A binder for this site on PerR, the peroxide-responsive transcriptional repressor of Paenibacillus, has to suit two kinds of chemistry at once. Exposed leucine, proline and phenylalanine side chains offer nonpolar surface, while the lysines, arginines and polar loops around them need either water or a hydrogen-bonding partner.

The target sequence is: MTVHLEQALAKLKTTGVRMTPQRHAILSFLLDSMTHPTADDIYKSLESKFPNMSVATVYNNLKVFIEAGLVRELTYGDSSSRFDADMTDHYHALCEVCGKITDFEYPPLHDVEQTAAHQTGFKVRGHRLEVYGVCADCTGITKH

The starting minibinder, 87 residues long, is: SVLRDVLREVEEDMAFLEGARRQLRAGDDPREILRQLRRYFGDNGPDDNDPALPDAEVARQLMASVEANLRALEYMRRFYRRLIAAQ

This is the structural model for those sequences.
């Protein structure tokens, strides 16, 4: 958490924004989260700490973080956007039963990008990869 | 360093809110204090209050907000001091 926070602060400095208590709390929640929360999840986790904070304040701070390159907005299908502060390259696995999004590591698919560029003539700027299935919790693992 | 810049900002914000808390405790006009907080904190400051609310309710809401933010800033001050000391 400490190394990621210092990197995040350095990126925020380039945008000229101050670190307010609301910004610190939202960013810390995202850096510590093992899930990919929605804006409403973030708001509900923090509303007791900041009784006058609105959900609009959460969205506005997420936009600041996205513009600074600290946060990715994840949109899969019709679901509400989820937010991810993990800036390392990784890919996502989605559970089709419970909706859990789990990170997994795989070498970046640069050869796929090169192939697409050659076949289409695109100036390719990136890719997304996600896999779908059923997470371990939903495969019928019983509690002991 | 960026950590020292943030710590300086945290301490400035604490001093400002401690002043606002003193004004609220003294019974100063809470709507003026609200305007001061909005000017200082911008989009992360308290929203405008319903103009129909009694001033006593505005003062209670502002005090709760000021104290919540001071608690958060005290935590942030300790947190950034530890990070700086660890360098």
């Amino acid at each position: 958490m400490t190394v990621h926070l210092e990197q995040a602060l350095a990126k925020l400095k380039t945008t000229g924004v101050r670190m307010t208590p609301q910004r610190h709390a939202i960013l810390s929640f995202l850096l510590d989260s093992m899930t990919h929360p929605t804006a409403d999840d973030i708001y509900k986790s923090l509303e007791s700490k900041f009784p006058n904070m609105s959900v609009a304040t959460v969205y506005n701070n997420l936009k600041v973080f996205i513009e600074a390159g600290l946060v990715r907005e994840l949109t899969y299908g019709d679901s509400s956007s989820r937010f991810d502060a993990d800036m390392t390259d990784h890919y996502h696995a989605l559970c089709e039963v419970c909706g859990k999004i789990t990170d997994f590591e795989y070498p970046p698919l640069h050869d796929v990008e090169q192939t697409a560029a050659h076949q289409t003539g695109f100036k390719v700027r990136g890719h997304r990869l996600e896999v779908y299935g059923v997470c371990a919790d939903c495969t019928g693992i019983t509690k002991h | 360093s960026v950590l020292r810049d943030v710590l300086r900002e945290v301490e400035e914000d604490m001093a400002f809110l401690e002043g606002a808390r003193r004004q609220l405790r003294a019974g100063d006009d809470p709507r003026e204090i609200l305007r001061q907080l909005r000017r200082y904190f911008g989009d992360n400051g308290p929203d405008d209050n319903d103009p129909a609310l009694p001033d006593a309710e505005v003062a209670r809401q502002l005090m709760a907000s000021v104290e919540a933010n001071l608690r958060a800033l005290e935590y942030m001050r300790r947190f950034y001091r530890r990070l700086i000391a660890a360098q």

Structures and outcomes here are computed rather than measured, with each substitution's effect inferred from how the predicted interface rates.

At the start, binder helix 1 runs along target Glu6, Leu9, Lys13 and Arg18. Helix 3 covers target Pro21, His24 and Phe50, and the loop before it reaches target Thr20 and Asn61. Substitutions always refer to the binder, and each step is compared with the running best.

Step 1 is V6K/Y40N/Q61K. Val6 in helix 1 rests on target Leu9 and Met19, Tyr40 in helix 2 grazes Arg18, and Gln61 in helix 3 has a backbone hydrogen bond with Asn52. The variant comes out far behind in the prediction. It cannot be placed reliably on the target, so its contacts are unknown. A charge in the nonpolar spot held by Val6 is a plausible cause, though the three changes cannot be separated.

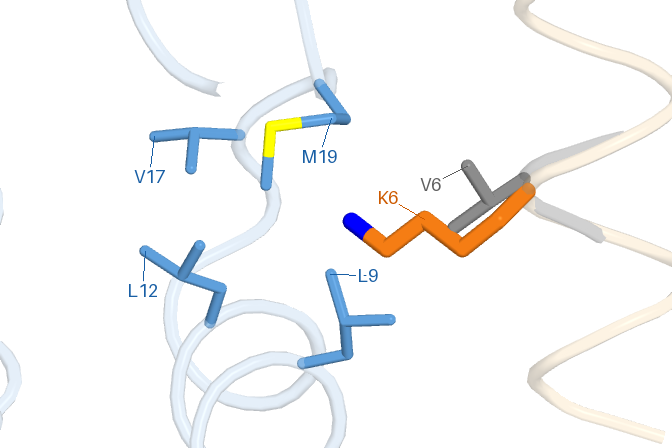
V6K laid onto the earlier pose near target Leu9, Leu12, Val17 and Met19, with the old side chain gray, the new one orange and target residues blue. Only one of the repeated predictions is pictured each time, with dashes for its possible hydrogen bonds; the description keeps to bonds found in a majority of the models.

Step 2 tries A52V/F79L. Binder Ala52 sits in a loop without a lasting partner, while Phe79 in helix 3 lies against target Leu5 and His24. The pair scores about level with the start and is not kept. Val52 stays free, and Leu79 only brushes the ring's former partners, which suggests that this packing contributes little.

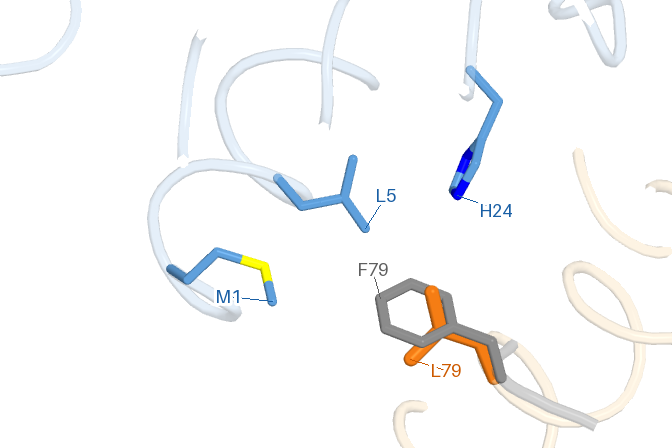
F79L beside target Met1, Leu5 and His24.

Step 3 is L3F alone, at a helix 1 leucine that contacts target Glu6. The prediction is essentially unchanged, and the start remains the running best. Phe3 spreads over target Thr2, Leu5, Glu6 and Leu9, but binder Gln87 loses its hydrogen bond to Glu6, possibly offsetting the added packing.

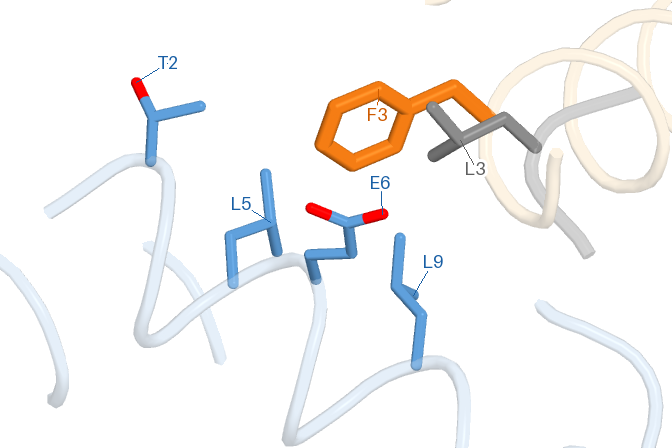
L3F among target Thr2, Leu5, Glu6 and Leu9.

In step 4, N69D/F79I changes two helix 3 residues: Asn69, which hydrogen-bonds to target Gln22, and Phe79, over Leu5 and His24. It scores below the start. Asp69 sits against Pro21 without the hydrogen bond, and Ile79 hardly reaches the target. Since leucine was tolerated at position 79, the new charge at 69 is the likelier culprit.

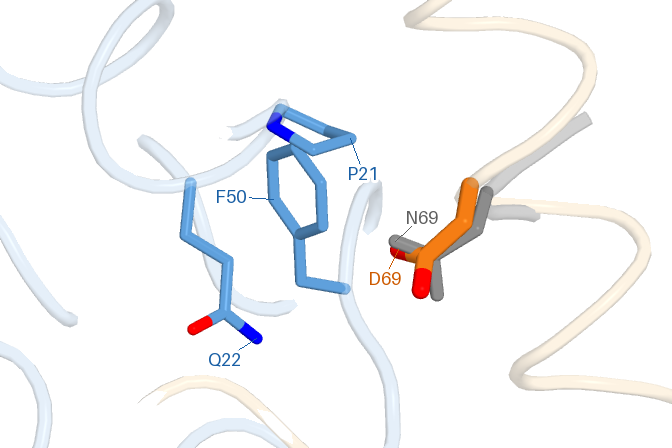
N69D near target Pro21, Gln22 and Phe50.

Step 5 is L3F/Y75E. Leu3 touches target Glu6, and Tyr75 in helix 3 skims His24. This design comes out ahead in the prediction and becomes the running best. Phe3 covers target Thr2, Glu6 and Leu9, Glu75 forms a salt bridge with Lys49, and binder Glu9 gains a hydrogen bond to the Met19 backbone. Because L3F alone made no difference, the gain probably comes from Y75E and its charge pairing, alone or together with Phe3.

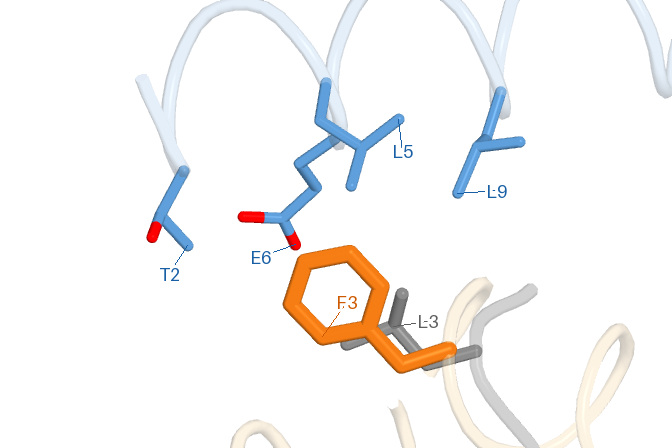
L3F with target Thr2, Leu5, Glu6 and Leu9 around it.

Step 6 makes F3V/E9R/Q61E. Phe3 lies on target Thr2, Glu6 and Leu9, Glu9 in helix 1 engages Arg18 and the Met19 backbone, and Gln61 now only grazes Asn52. The result falls behind in the prediction. Val3 retains just Glu6, and Glu61 makes a backbone hydrogen bond with Asn52. Arg9 puts a positive charge beside target Arg18, which loses its salt bridge to binder Glu12. Repulsion and reduced packing may both contribute.

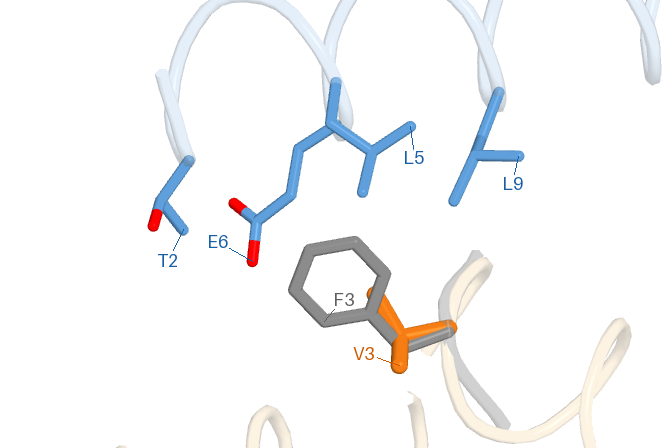
F3V facing target Thr2, Leu5, Glu6 and Leu9.

Step 7 is E12D/A68F/Y80M. Glu12 in helix 1 pairs with target Arg18. In helix 3, Ala68 sits at the edge of Lys49 and Pro51, and Tyr80 lies against Leu5, Leu9 and His24, hydrogen-bonding to the histidine. The variant scores far below the running best. Phe68 adds packing on target Lys49, Phe50 and Pro51, but Asp12 and Met80 keep only glancing contacts. Losing the tyrosine may matter most, since methionine replaces neither its ring nor its hydroxyl, though no variant isolates this.

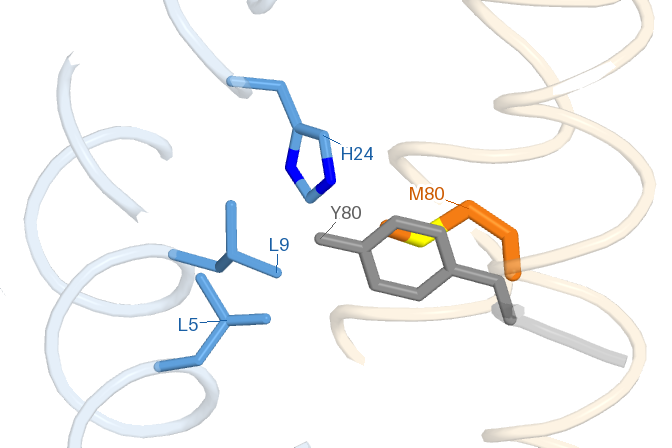
Y80M next to target Leu5, Leu9 and His24.

Step 8, A68E/M76T, alters the lightly engaged Ala68 along with Met76, which extends from helix 3 across target Pro21 and His24. It comes out far behind in the prediction. Glu68 meets Phe50 and hydrogen-bonds to Asn52, but Thr76 no longer reaches Pro21, and binder Glu9 and Asn44 each lose a hydrogen bond. A short, beta-branched threonine is probably a poor replacement for a long nonpolar side chain on this helix.

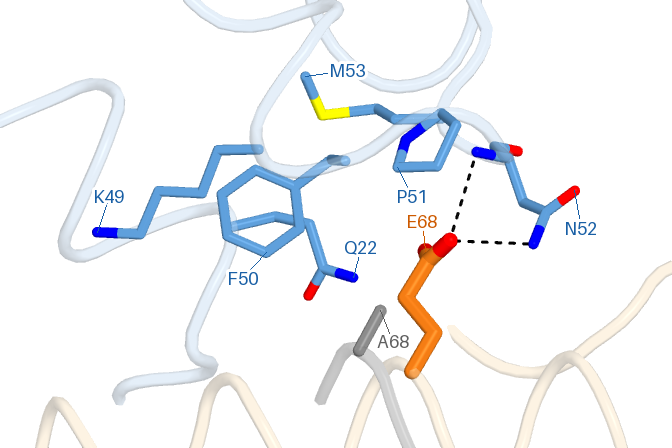
A68E amid target Gln22, Lys49, Phe50, Pro51, Asn52 and Met53.

Step 9 tests N69S/L83K. In the running best, Asn69 leans on target Pro21, and Leu83, late in helix 3, brushes Thr2 and Leu5. The outcome is roughly a tie, and neither change is retained. Ser69 makes faint contact with Pro21 and Gln22, while Lys83 finds no stable partner. Neither original side chain seems essential in this background.

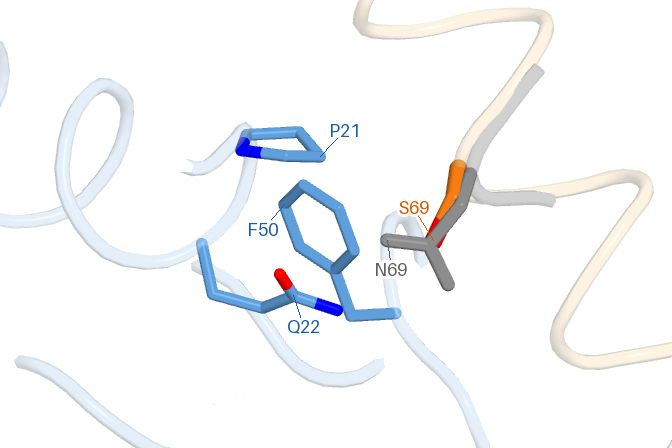
N69S alongside target Pro21, Gln22 and Phe50.

Step 10 is F3H/M76T, replacing the ring on target Thr2, Glu6 and Leu9 and the methionine on Pro21 and His24. The design scores far below the running best. No dependable binding pose emerges. Both substitutions make nonpolar contacts more polar, and M76T has now appeared in two large setbacks, which implicates it without proving it responsible.

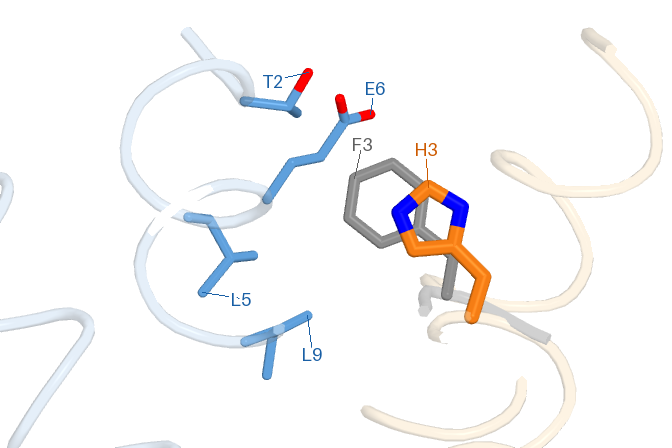
F3H shown with target Thr2, Leu5, Glu6 and Leu9.

Step 11 is the single substitution Y40W, where the helix 2 tyrosine has only marginal contact with target Arg18. It scores above the running best and is carried forward. Trp40 is just as marginal against Arg18, so the contacts do not explain the gain. The larger ring might help the binder's own packing.

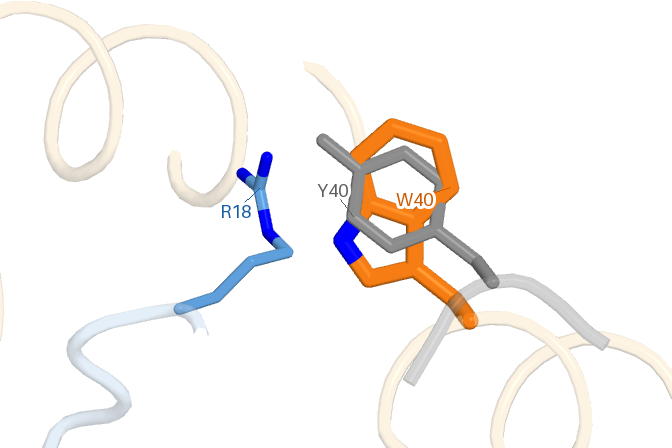
Y40W near target Arg18.

Step 12 applies D47Y/L83H. Asp47 in the loop just reaches target Ser54, and Leu83 skims Thr2 and Leu5. This pair lands behind in the prediction. His83 gains a hydrogen bond to Thr2, but Tyr47 has no persistent contact, and binder Asn44 lets go of target Thr20. A disturbed loop may cost more than the new bond returns.

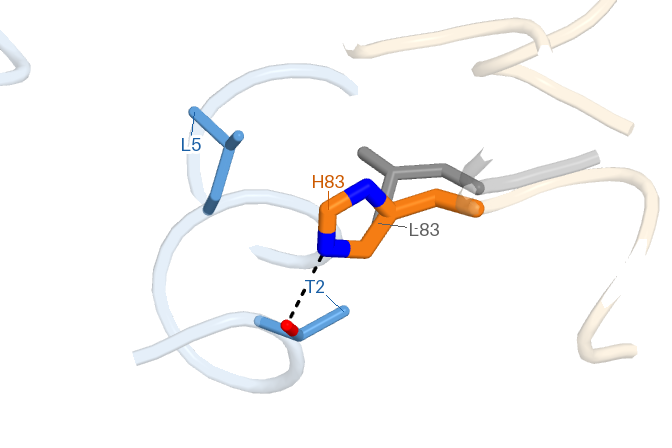
L83H beside target Thr2 and Leu5.

Step 13 is F3Y/D48I/F79T. Phe3 covers target Thr2, Glu6 and Leu9, Asp48 in the loop has no regular partner, and Phe79 rests on Leu5. The variant comes out ahead in the prediction and becomes the running best. Tyr3 keeps Glu6 and Leu9 and hydrogen-bonds to the Thr2 backbone, Ile48 settles against Asn52, and Thr79 leaves the interface. The loop also gains hydrogen bonds, from Asp43 to target Thr57 and from Asp47 to Asn52 and Ser54. A better-seated loop is a reasonable explanation, but the credit belongs to the set.

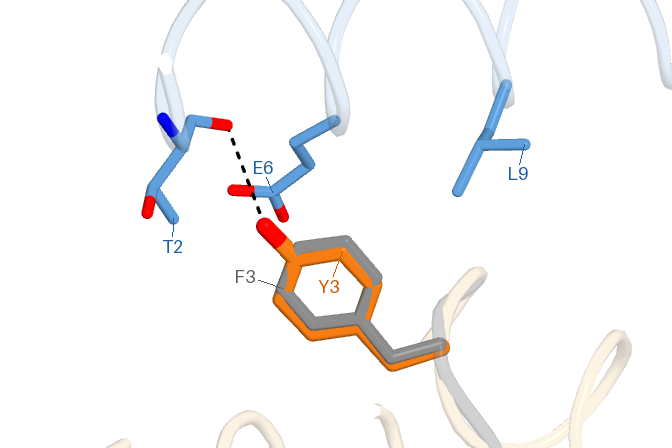
F3Y against target Thr2, Glu6 and Leu9.

Step 14 exchanges acids and amides with E9Q/N44D. Glu9 contacts target Arg18 and the Met19 backbone, while Asn44 in the loop hydrogen-bonds to Thr20 and Asn61. It scores about even with the running best and is not adopted. The hydrogen bonds survive at both positions; Gln9 loses its packing on Arg18, and Asp44 adds a salt bridge to Arg23. Hydrogen-bond geometry may matter more than charge here, or the two effects may cancel.

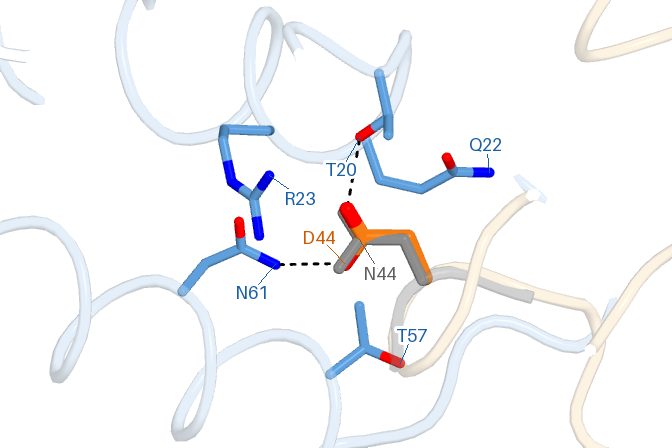
N44D among target Thr20, Gln22, Arg23, Thr57 and Asn61.

In step 15, N44I/Q61L replaces the same asparagine and binder Gln61, which hydrogen-bonds to target Asn52. The design scores below the running best. Leu61 still makes a backbone hydrogen bond with Asn52, but Ile44 merely lies against Thr20 and Gln22, and its neighbor Asp43 loses target Thr57 and Asn60. The loop probably depends on polar bonds that an isoleucine side chain cannot make.

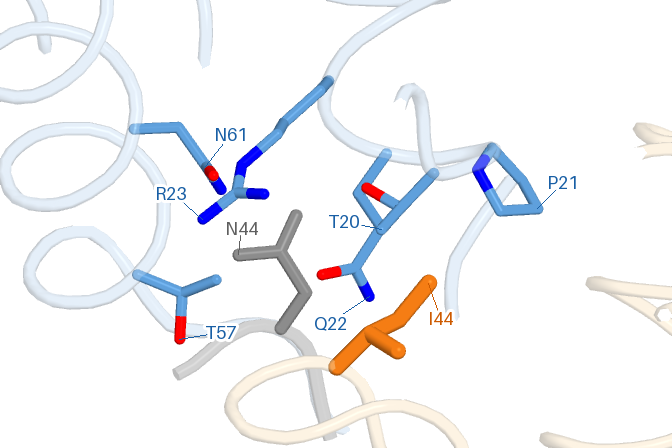
N44I with target Thr20, Pro21, Gln22, Arg23, Thr57 and Asn61.

Step 16 is E12Y, at the glutamate that forms a salt bridge with target Arg18. The prediction hardly moves, and Glu12 stays. Tyr12 has no sustained target contact, so this bridge appears dispensable, perhaps because binder Asp13 also pairs with Arg18.

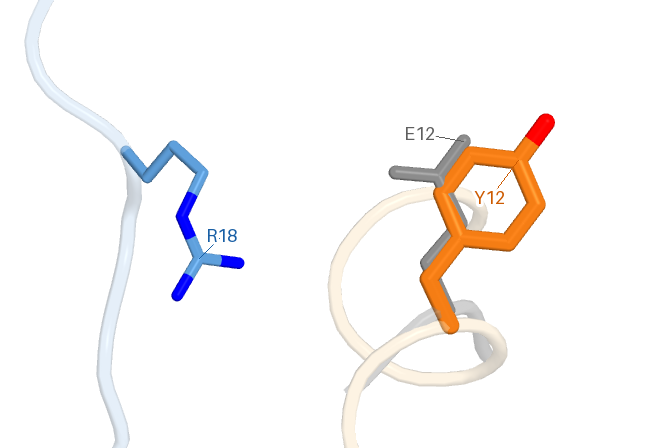
E12Y and target Arg18.

Step 17 makes D47G/L73Q. Asp47 bonds backbone to backbone with target Asn52 and also hydrogen-bonds to Ser54, while Leu73 in helix 3 sits on Pro21. The variant comes out behind in the prediction. Gln73 still meets Pro21, but Gly47 only grazes Asn52, and binder Ile48 and Asn69 lose their packing on Asn52 and Pro21, respectively. Glycine may loosen the loop, and glutamine may be a poorer cover for the proline ring.

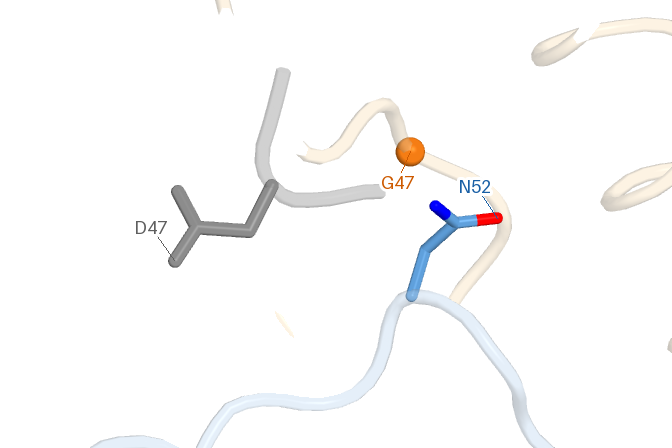
D47G near target Asn52, with the old binder laid onto the new pose.

Step 18 is N44A/N69F. Asn44 hydrogen-bonds to target Thr20 and Asn61, and Asn69 now lies against Pro21 and Phe50 while bonding to Gln22. It scores below the running best. Ala44 and Phe69 both keep packing contacts but lose those hydrogen bonds, and binder Asp43 again releases Thr57 and Asn60. The resemblance to step 15 suggests that position 44 needs a polar group, although Phe69 could share the cost.

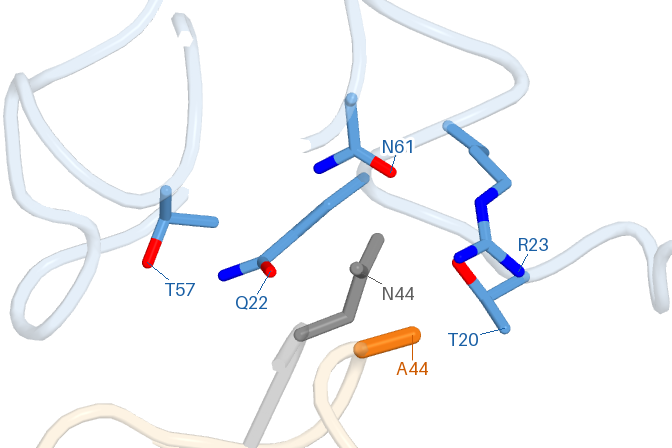
N44A amid target Thr20, Gln22, Arg23, Thr57 and Asn61.

The best design overall is the one from step 13. It differs from the start by L3Y/Y40W/D48I/Y75E/F79T and comes out far ahead of it in the prediction, with a confidently modelled interface.

Its sequence is: SVYRDVLREVEEDMAFLEGARRQLRAGDDPREILRQLRRWFGDNGPDINDPALPDAEVARQLMASVEANLRALEEMRRTYRRLIAAQ

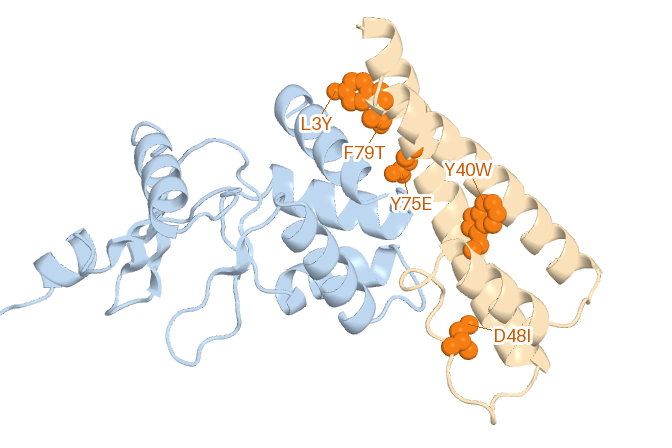
The whole final complex, with the target pale blue, the binder pale orange and side chains that differ from the start as orange spheres.

For this target, the predictions favor a nonpolar center bordered by polar contacts. Binder Val6 covers target Leu9 and Met19, Leu73 and Met76 cover Pro21, and Tyr80 offers both a ring and a hydrogen bond to His24. Variants that changed these residues all fell behind, although each carried other substitutions too. At binder position 3, phenylalanine or tyrosine fits over target Glu6 and Leu9, but extra packing alone brought no predicted gain.

In the loop, the predictions favor asparagine or aspartate at 44 for target Thr20 and Asn61, and Asp47 with Ile48 along Asn52 and Ser54. Acidic residues suit the target's basic rim, with Glu75 facing Lys49, and Glu9 and Asp13 facing Arg18. Tryptophan is preferred at 40 for reasons the contacts leave open, while positions 12, 79 and 83 look comparatively permissive.

On the same computed evidence, the things to avoid in the binder are lysine at 6, arginine at 9 beside target Arg18, nonpolar residues at 44, glycine or tyrosine at 47, aspartate at 69, threonine at 76 and loss of the tyrosine at 80.